Student: The target is a HAD family phosphatase from Bacteroidota: MYRELYRPHLALIQGLGGFLRQADQSGVLMAIGSAATNFNIDFVLDNLDIRSYFNAIVGAEDVIESKPDPEVFLKGAGLLGVEPESCVVFEDVPKGAEAALNAGMSAIIVTTTHMEEEFANYPNVLFFISDYTDPRLAELF

The starting binder is a nanobody: EVQLVESGGGLVQTGDSLRLSCAASGSIESIFYMAWFRQAPGKQRELVARVYRSGSTDYADFAKVRFTISRDTAKQTVYLQMSSLRPEDTAVYYCAVGTLRGAYWGQGTQVTVSS

Here is the predicted structure of the unmutated complex.
Amino acid sequence: MYRELYRPHLALIQGLGGFLRQADQSGVLMAIGSAATNFNIDFVLDNLDIRSYFNAIVGAEDVIESKPDPEVFLKGAGLLGVEPESCVVFEDVPKGAEAALNAGMSAIIVTTTHMEEEFANYPNVLFFISDYTDPRLAELF
Amino acid sequence: EVQLVESGGGLVQTGDSLRLSCAASGSIESIFYMAWFRQAPGKQRELVARVYRSGSTDYADFAKVRFTISRDTAKQTVYLQMSSLRPEDTAVYYCAVGTLRGAYWGQGTQVTVSS
Repeated sequence: MYRELYRPHLALIQGLGGFLRQADQSGVLMAIGSAATNFNIDFVLDNLDIRSYFNAIVGAEDVIESKPDPEVFLKGAGLLGVEPESCVVFEDVPKGAEAALNAGMSAIIVTTTHMEEEFANYPNVLFFISDYTDPRLAELF
Repeated sequence: EVQLVESGGGLVQTGDSLRLSCAASGSIESIFYMAWFRQAPGKQRELVARVYRSGSTDYADFAKVRFTISRDTAKQTVYLQMSSLRPEDTAVYYCAVGTLRGAYWGQGTQVTVSS
């Protein structure tokens, strides 16, 4: 069973609701690992009505080190009670993909603001999606 | 748990062609990509080319014109056809596969391009 970590700005992308529902129905534990404050994370999750999908939230107040340090993702895995190598991180920035690599986690990149070639040298990146309707996501379950 | 066996490296002259191959075996889960990376002396390991399950490919800028990645899904084997080789292509070339449990790496095969 794979574990997933989300950032709050990724919550606005098409298909996220359906993906979160499928992951929840499959018994996948989910967490937020973000540089945003806990107030801003809570604001986004509540406005999108997706908070109940997440079993853990790790925001700026919960860590000492910023990405590419793996602390945010390792703390998330710890709160979920899972091994880092069982985790998949959804990220949209190179420092996030690097943080996932440093945590021993696989990554899937959402191509919102960065080009695919910016992630070319991170071997933990499995593939790229433009939104959460991508059919390859079903292979995670 | 996954084993990768690279072959095809060697010493060649500037302008030559060379074909690398890498066979995957063992406890293979769902493979999302197969790829070639390289590491030149004193440099960091860098992507050369990658082929995804869909058949889509990525190439580093230096490889886009001169190298071709392909795979045989029945044999779980990836190939790198290298053409117009230059001394700066001298490196250890590593086969990699991406899985949900992480990347698996081969031992590397040396490619040396002499002037």

Where does it sit?

Tutor: All structures and binding outcomes here are computer predictions, not measurements. Numbering runs sequentially along each chain, without an antibody scheme. The site centres on the target's loop from Ala120 to Phe128. The binder's Tyr33, Phe37, Ala103 and Trp105 gather around target Pro123, while its Phe32, Tyr52 and Leu100 cover the hydrophobic stretch of Leu126, Phe127 and Phe128. Target Ser106, Glu116 and Glu139 line the edges.

Student: Binder Tyr52, in CDR2, rests against target Phe128. Would the Y52F variant be a stronger or a weaker candidate?

Tutor: Stronger, by prediction, so it becomes the parent, the design that replacements are made on and compared with. Phe52 touches both Phe127 and Phe128, and binder Phe32 reaches target Leu140. Dropping the hydroxyl probably suits this nonpolar patch.

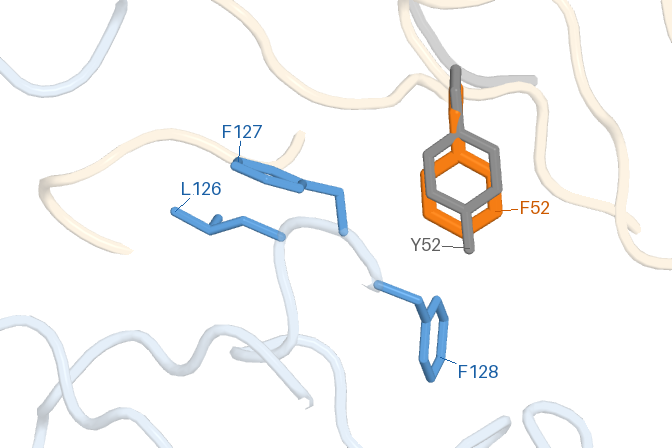
Y52F, with the old side chain in gray, the new in orange, and target Leu126, Phe127 and Phe128 in blue. In every panel, a dashed line is a polar contact in that particular model; a bond that most other predictions lack is treated as absent in the text.

Student: In CDR3, Leu100 touches target Leu126 and hydrogen-bonds through its backbone to Ser106. Is the binder worse than the parent after L100R?

Tutor: Yes, it is predicted to bind far worse, and no reliable pose emerges. A long, charged arginine is likely a poor match for the hydrophobic surface that leucine covers.

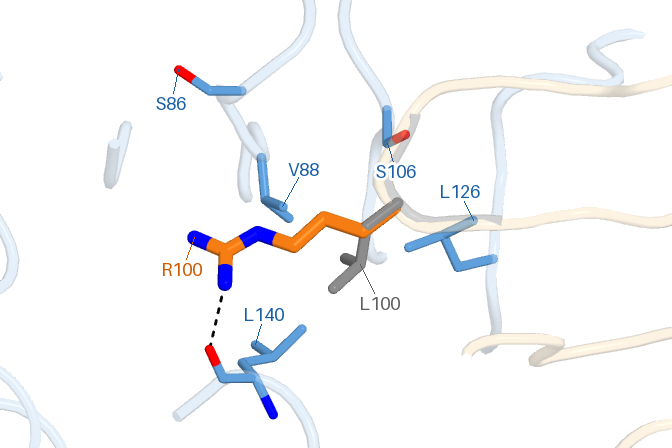
L100R near target Val88, Ser106, Leu126 and Leu140.

Student: Binder Arg53, in CDR2, forms a salt bridge with target Glu139. If we make R53K, do we lose affinity?

Tutor: No, predicted affinity is about the same, and the parent stays. Lysine keeps the charge and the bridge, which may be why. Binder Ser30 and Phe32 also pick up Glu139, while Phe32 lets go of target Leu140.

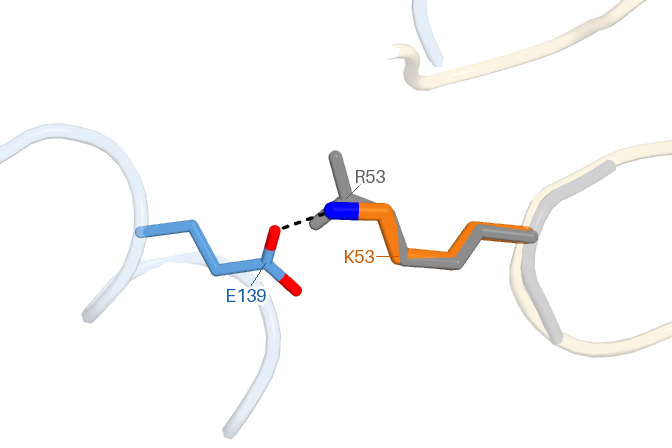
R53K beside target Glu139.

Student: Tyr33, in CDR1, lies against target Pro123 and hydrogen-bonds to its backbone. Does Y33W sacrifice binding strength?

Tutor: Yes, a great deal of modelled strength goes, and the binder has no convincing placement. Tryptophan may be too bulky to fit this close to the target loop.

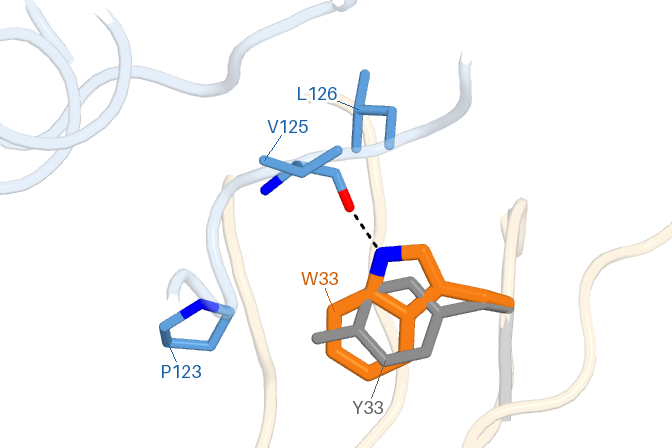
Y33W with target Pro123, Val125 and Leu126.

Student: Asp58, in CDR2, sits near target Glu116, another negative charge. True or false: D58L weakens the binder.

Tutor: False, it is predicted to become far stronger, and this variant is the new parent. Leu58 nestles against target Glu116, Glu117, Ala120 and Phe128, while binder Arg50 gains hydrogen bonds to the backbone of target Ala120, Tyr122 and Val125. Trading charge repulsion for nonpolar contact plausibly lets this face settle against the loop.

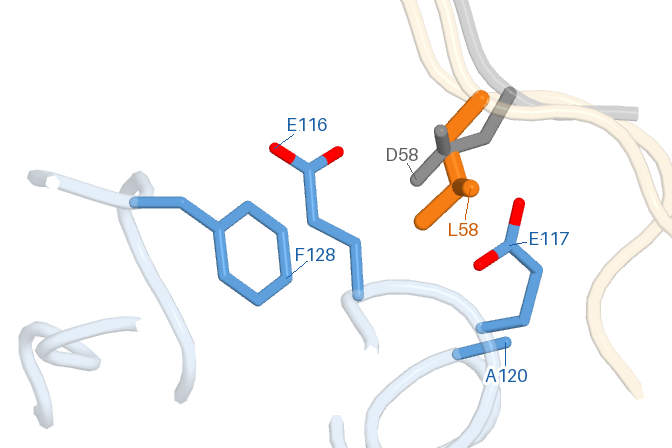
D58L among target Glu116, Glu117, Ala120 and Phe128.

Student: With Leu58 now against those glutamates, Ala120 and Phe128, would L58E make a stronger or a weaker candidate?

Tutor: Much weaker, the prediction suggests, with no trustworthy pose. Glutamate presumably brings back the repulsion and gives up the hydrophobic packing.

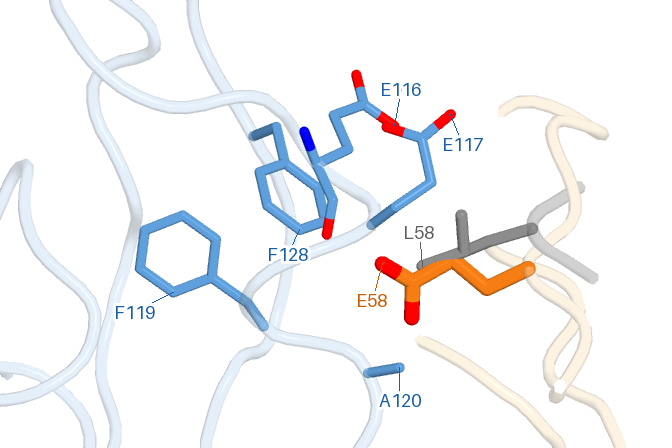
L58E among target Glu116, Glu117, Ala120 and Phe128.

Student: Binder Phe52 now lies across target Leu126, Phe127 and Phe128. Is binding worse after F52R?

Tutor: Yes, computed binding is far worse. Arg52 instead touches target Val125 and hydrogen-bonds to its backbone, and the pose shifts. Binder Tyr33 loses its bond to target Pro123, and framework Leu47 leaves target Ala120 and Asn121. The hydrophobic patch seems to accommodate a charge poorly.

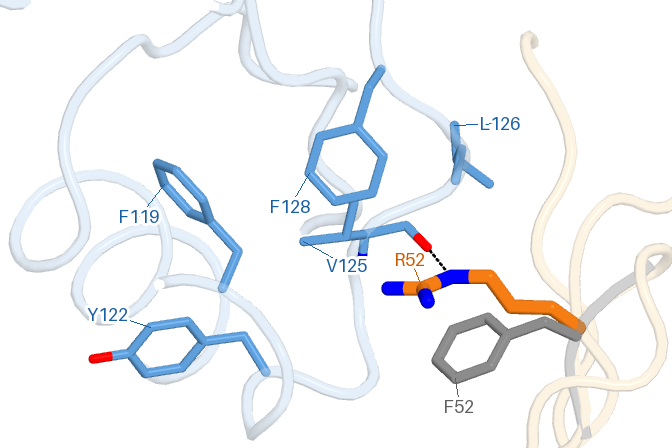
F52R with target Val125, Leu126 and Phe128, the old binder laid onto the new pose.

Student: Arg50, in CDR2, bonds to the target backbone at Ala120, Tyr122 and Val125. If we make R50I, do we lose affinity?

Tutor: Yes, expected affinity falls sharply, and the placement becomes uncertain. Arginine can donate hydrogen bonds to several backbone carbonyls at once. Isoleucine's side chain cannot, which may contribute.

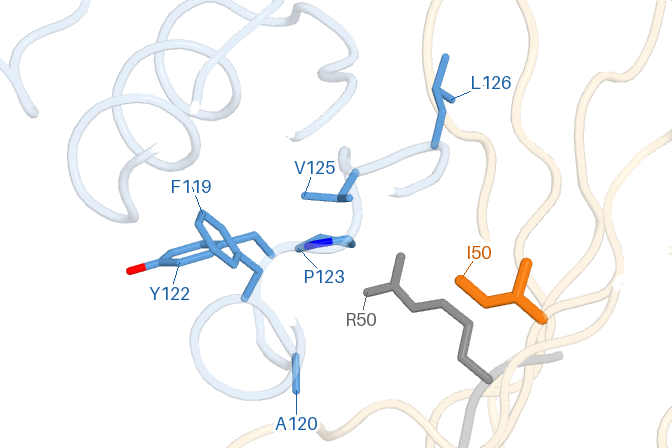
R50I facing target Ala120, Tyr122, Pro123 and Val125.

Student: Gly98, in CDR3, only grazes target Leu126. Does G98S cost binding strength?

Tutor: Yes, the predicted cost is large, and no dependable pose remains. So faint a contact doesn't explain that. Perhaps there is no room for a side chain, or CDR3 needs a backbone shape that glycine allows.

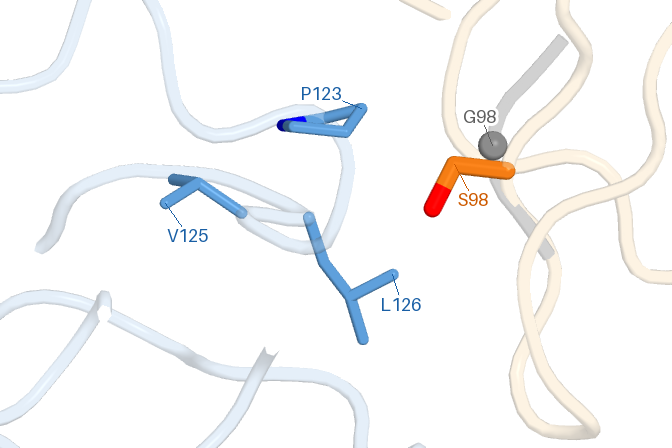
G98S near target Pro123, Val125 and Leu126.

Student: Also in CDR3, Thr99 bonds through its backbone to target Ser106, which Gly102 just brushes. True or false: T99Y with G102P makes a weaker binder.

Tutor: True, it is modelled as far weaker, without a credible pose. Proline could restrict the loop, or tyrosine could crowd it, but their effects can't be separated here.

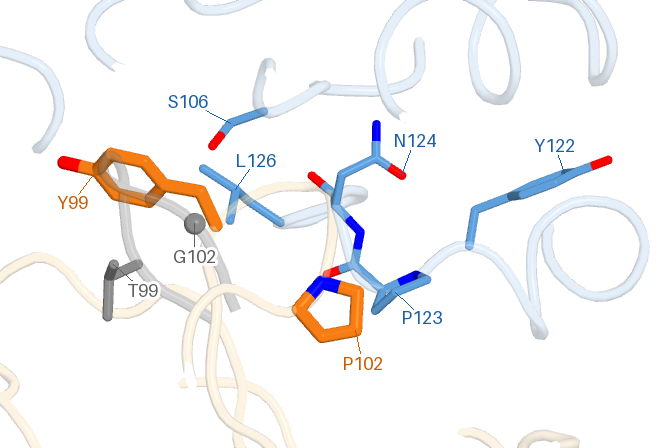
T99Y and G102P near target Ser106, Pro123 and Asn124, the variant laid onto the parent's pose.

Student: Back to binder Arg50 and its bonds to the target loop's backbone. Would R50S be a stronger or a weaker candidate?

Tutor: Far weaker in the prediction, with no clear way of docking. Serine can hydrogen-bond, but is probably too short to span the gap that arginine crosses.

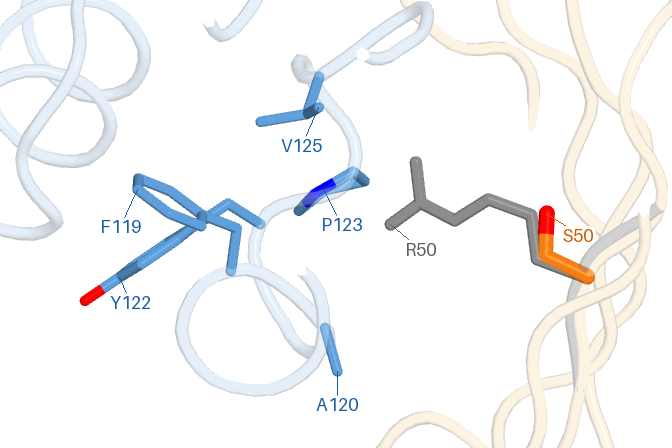
R50S with target Ala120, Tyr122 and Val125, the variant laid onto the parent's pose.

Student: Binder Gly102 has only that glancing contact with target Ser106. Is G102K worse than the parent?

Tutor: No, it is predicted to bind about the same, so the parent stands. Lys102 finds no steady partner, and binder Thr99 loses its backbone bond to Ser106. Position 102 apparently has room for a flexible side chain.

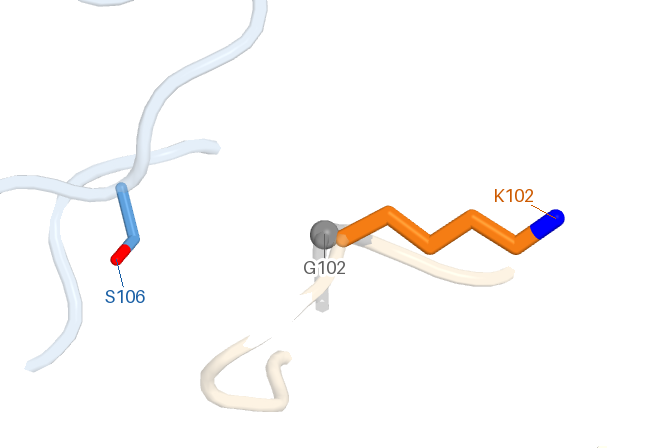
G102K beside target Ser106.

Student: Phe32, in CDR1, covers target Leu126, Phe127 and Leu140, while Ser54, in CDR2, hardly reaches target Arg136. If we make F32Y and S54D together, do we lose affinity?

Tutor: No, we gain predicted affinity, and both replacements pass into the parent. Tyr32 keeps the same hydrophobic partners, Asp54 forms a salt bridge with Arg136, and binder Leu100 gains contact with target Leu140. The charge pair is an appealing explanation, though neither replacement is tested alone.

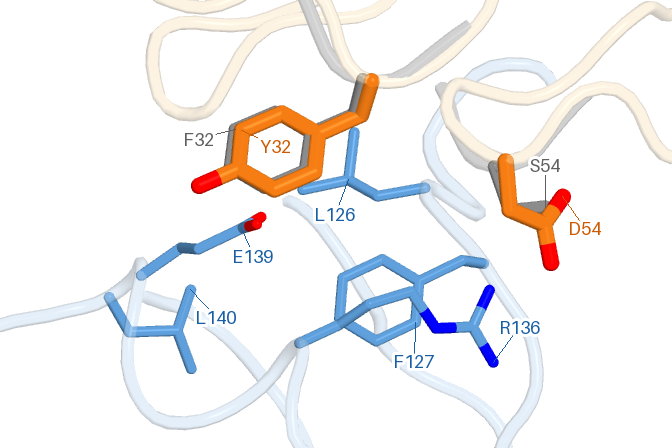
F32Y and S54D with target Leu126, Phe127, Arg136 and Leu140.

Student: Binder Arg50 still holds the backbone of target Ala120, Tyr122 and Val125. Does R50Q sacrifice strength?

Tutor: Yes, computed strength drops steeply, and the pose is unresolved. Glutamine can donate hydrogen bonds, but is shorter and neutral. Taken with isoleucine and serine, it suggests that arginine's reach, charge or both matter.

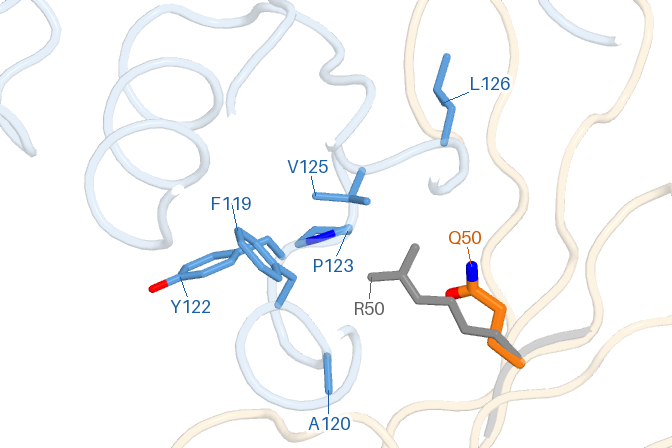
R50Q with target Ala120, Tyr122 and Val125, the variant laid onto the parent's pose.

Student: Binder Arg53 pairs with target Glu139. True or false: reversing its charge with R53E weakens binding.

Tutor: False; predicted binding barely shifts, and the parent keeps arginine. Glu53 loses the salt bridge and sits near a like charge, so the contacts don't explain the tolerance. Perhaps water screens the charges at this edge.

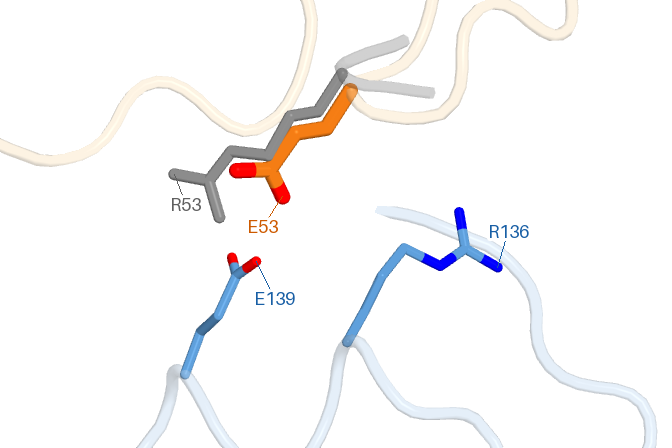
R53E near target Arg136 and Glu139.

Student: Binder Leu58 touches target Glu116, Glu117, Ala120 and Phe128. Would L58M be stronger or weaker?

Tutor: Neither; it is modelled as equivalent, and leucine stays. Met58 keeps those partners except Glu117, and binder Arg101 gains a hydrogen bond to target Ser86. Another sizeable nonpolar side chain seems to serve equally well.

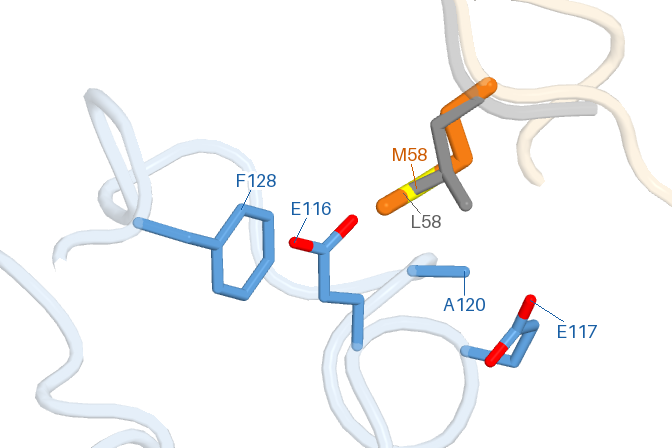
L58M among target Glu116, Glu117, Ala120 and Phe128.

Student: Binder Tyr33 bonds to the backbone of target Pro123 and leans on both Pro123 and Leu126. Is the binder worse after Y33L?

Tutor: Yes, it is expected to bind far worse. Leu33 still touches Pro123 but loses the hydrogen bond and Leu126. Despite some new contacts elsewhere, binder Phe52, Asp54 and Leu58 lose their respective interactions with target Phe127, Arg136 and Glu116. Leucine's shape may disturb how CDR2 sits.

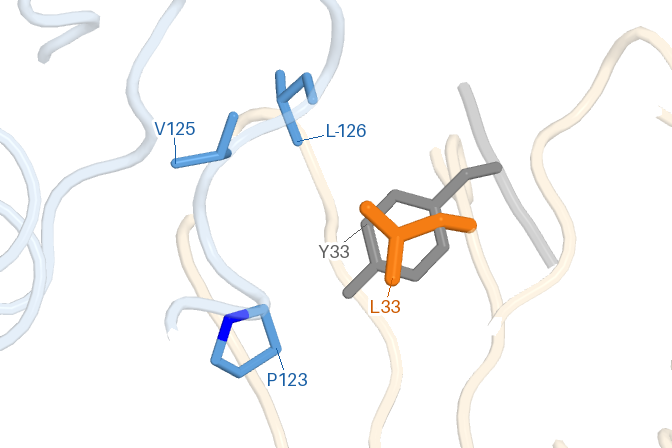
Y33L with target Pro123, Val125 and Leu126.

Student: The parent has Tyr33 on target Pro123 and Leu126, and Phe52 on target Leu126, Phe127 and Phe128. If we combine Y33V and F52M, do we lose affinity?

Tutor: No, predicted affinity is roughly kept, and the parent is unchanged. Val33 only skims target Pro123 and Val125, Met52 retains just Phe128, and binder Arg50 loses its bonds to the loop. Meanwhile, binder Ala96 and Ala103 meet Pro123, and Tyr32 hydrogen-bonds to target Glu139. Repacking may compensate, but the contacts don't fully explain the result, and neither replacement can take the credit. The hydrogen bonds of Tyr33 and Arg50 are apparently dispensable in some settings.

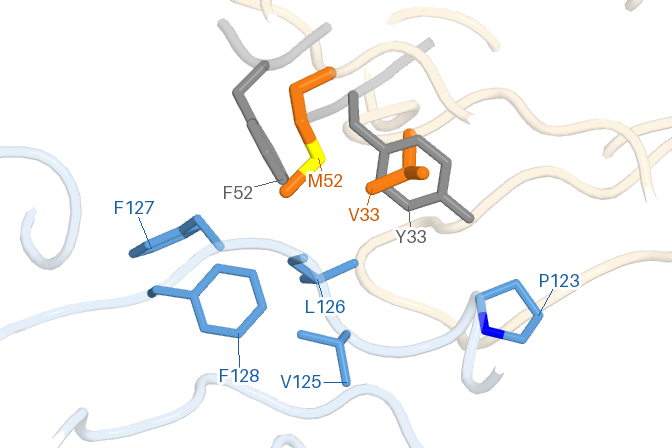
Y33V and F52M with target Pro123, Val125, Leu126, Phe127 and Phe128.

Student: Which design comes out best overall?

Tutor: The one carrying F32Y, Y52F, S54D and D58L, which has a confidently modelled interface and is predicted to bind far better than the start: EVQLVESGGGLVQTGDSLRLSCAASGSIESIYYMAWFRQAPGKQRELVARVFRDGSTLYADFAKVRFTISRDTAKQTVYLQMSSLRPEDTAVYYCAVGTLRGAYWGQGTQVTVSS

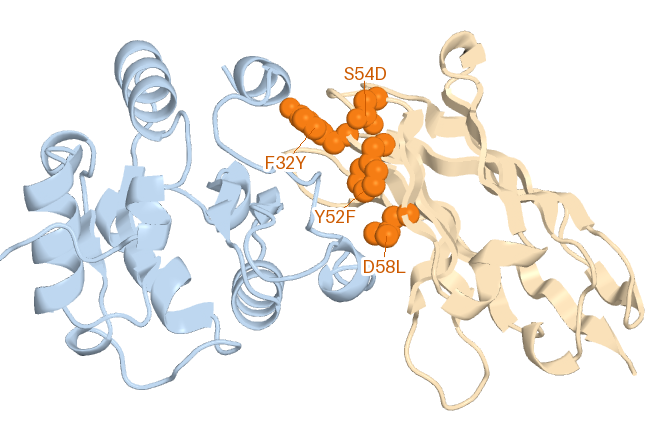
The whole final complex, with the target in pale blue, the binder in pale orange, and side chains that differ from the start as orange spheres.

Student: So what does this target want from a binder?

Tutor: The predictions favor hydrophobic cover over target Leu126, Phe127, Phe128 and Leu140, supplied by an aromatic ring at binder position 32, phenylalanine at 52 and leucine at 100. At binder position 58 they favor leucine or methionine, and exchanging the acid there for leucine gives the largest computed gain.

Along the target loop, they favor binder Arg50 reaching the backbone and Tyr33 beside Pro123, supported by framework Phe37, Leu47 and Trp105. Valine at 33 paired with methionine at 52 is a comparable alternative. At the edge, binder Asp54 facing target Arg136 is favored in company with Tyr32, while position 53 tolerates either charge and 102 accepts lysine.

They disfavor an acid at binder position 58, arginine at 52 or 100, and shorter neutral residues at 50. Tryptophan or leucine alone at 33, serine in place of Gly98, and Tyr99 combined with Pro102 are also predicted to cost a great deal of binding.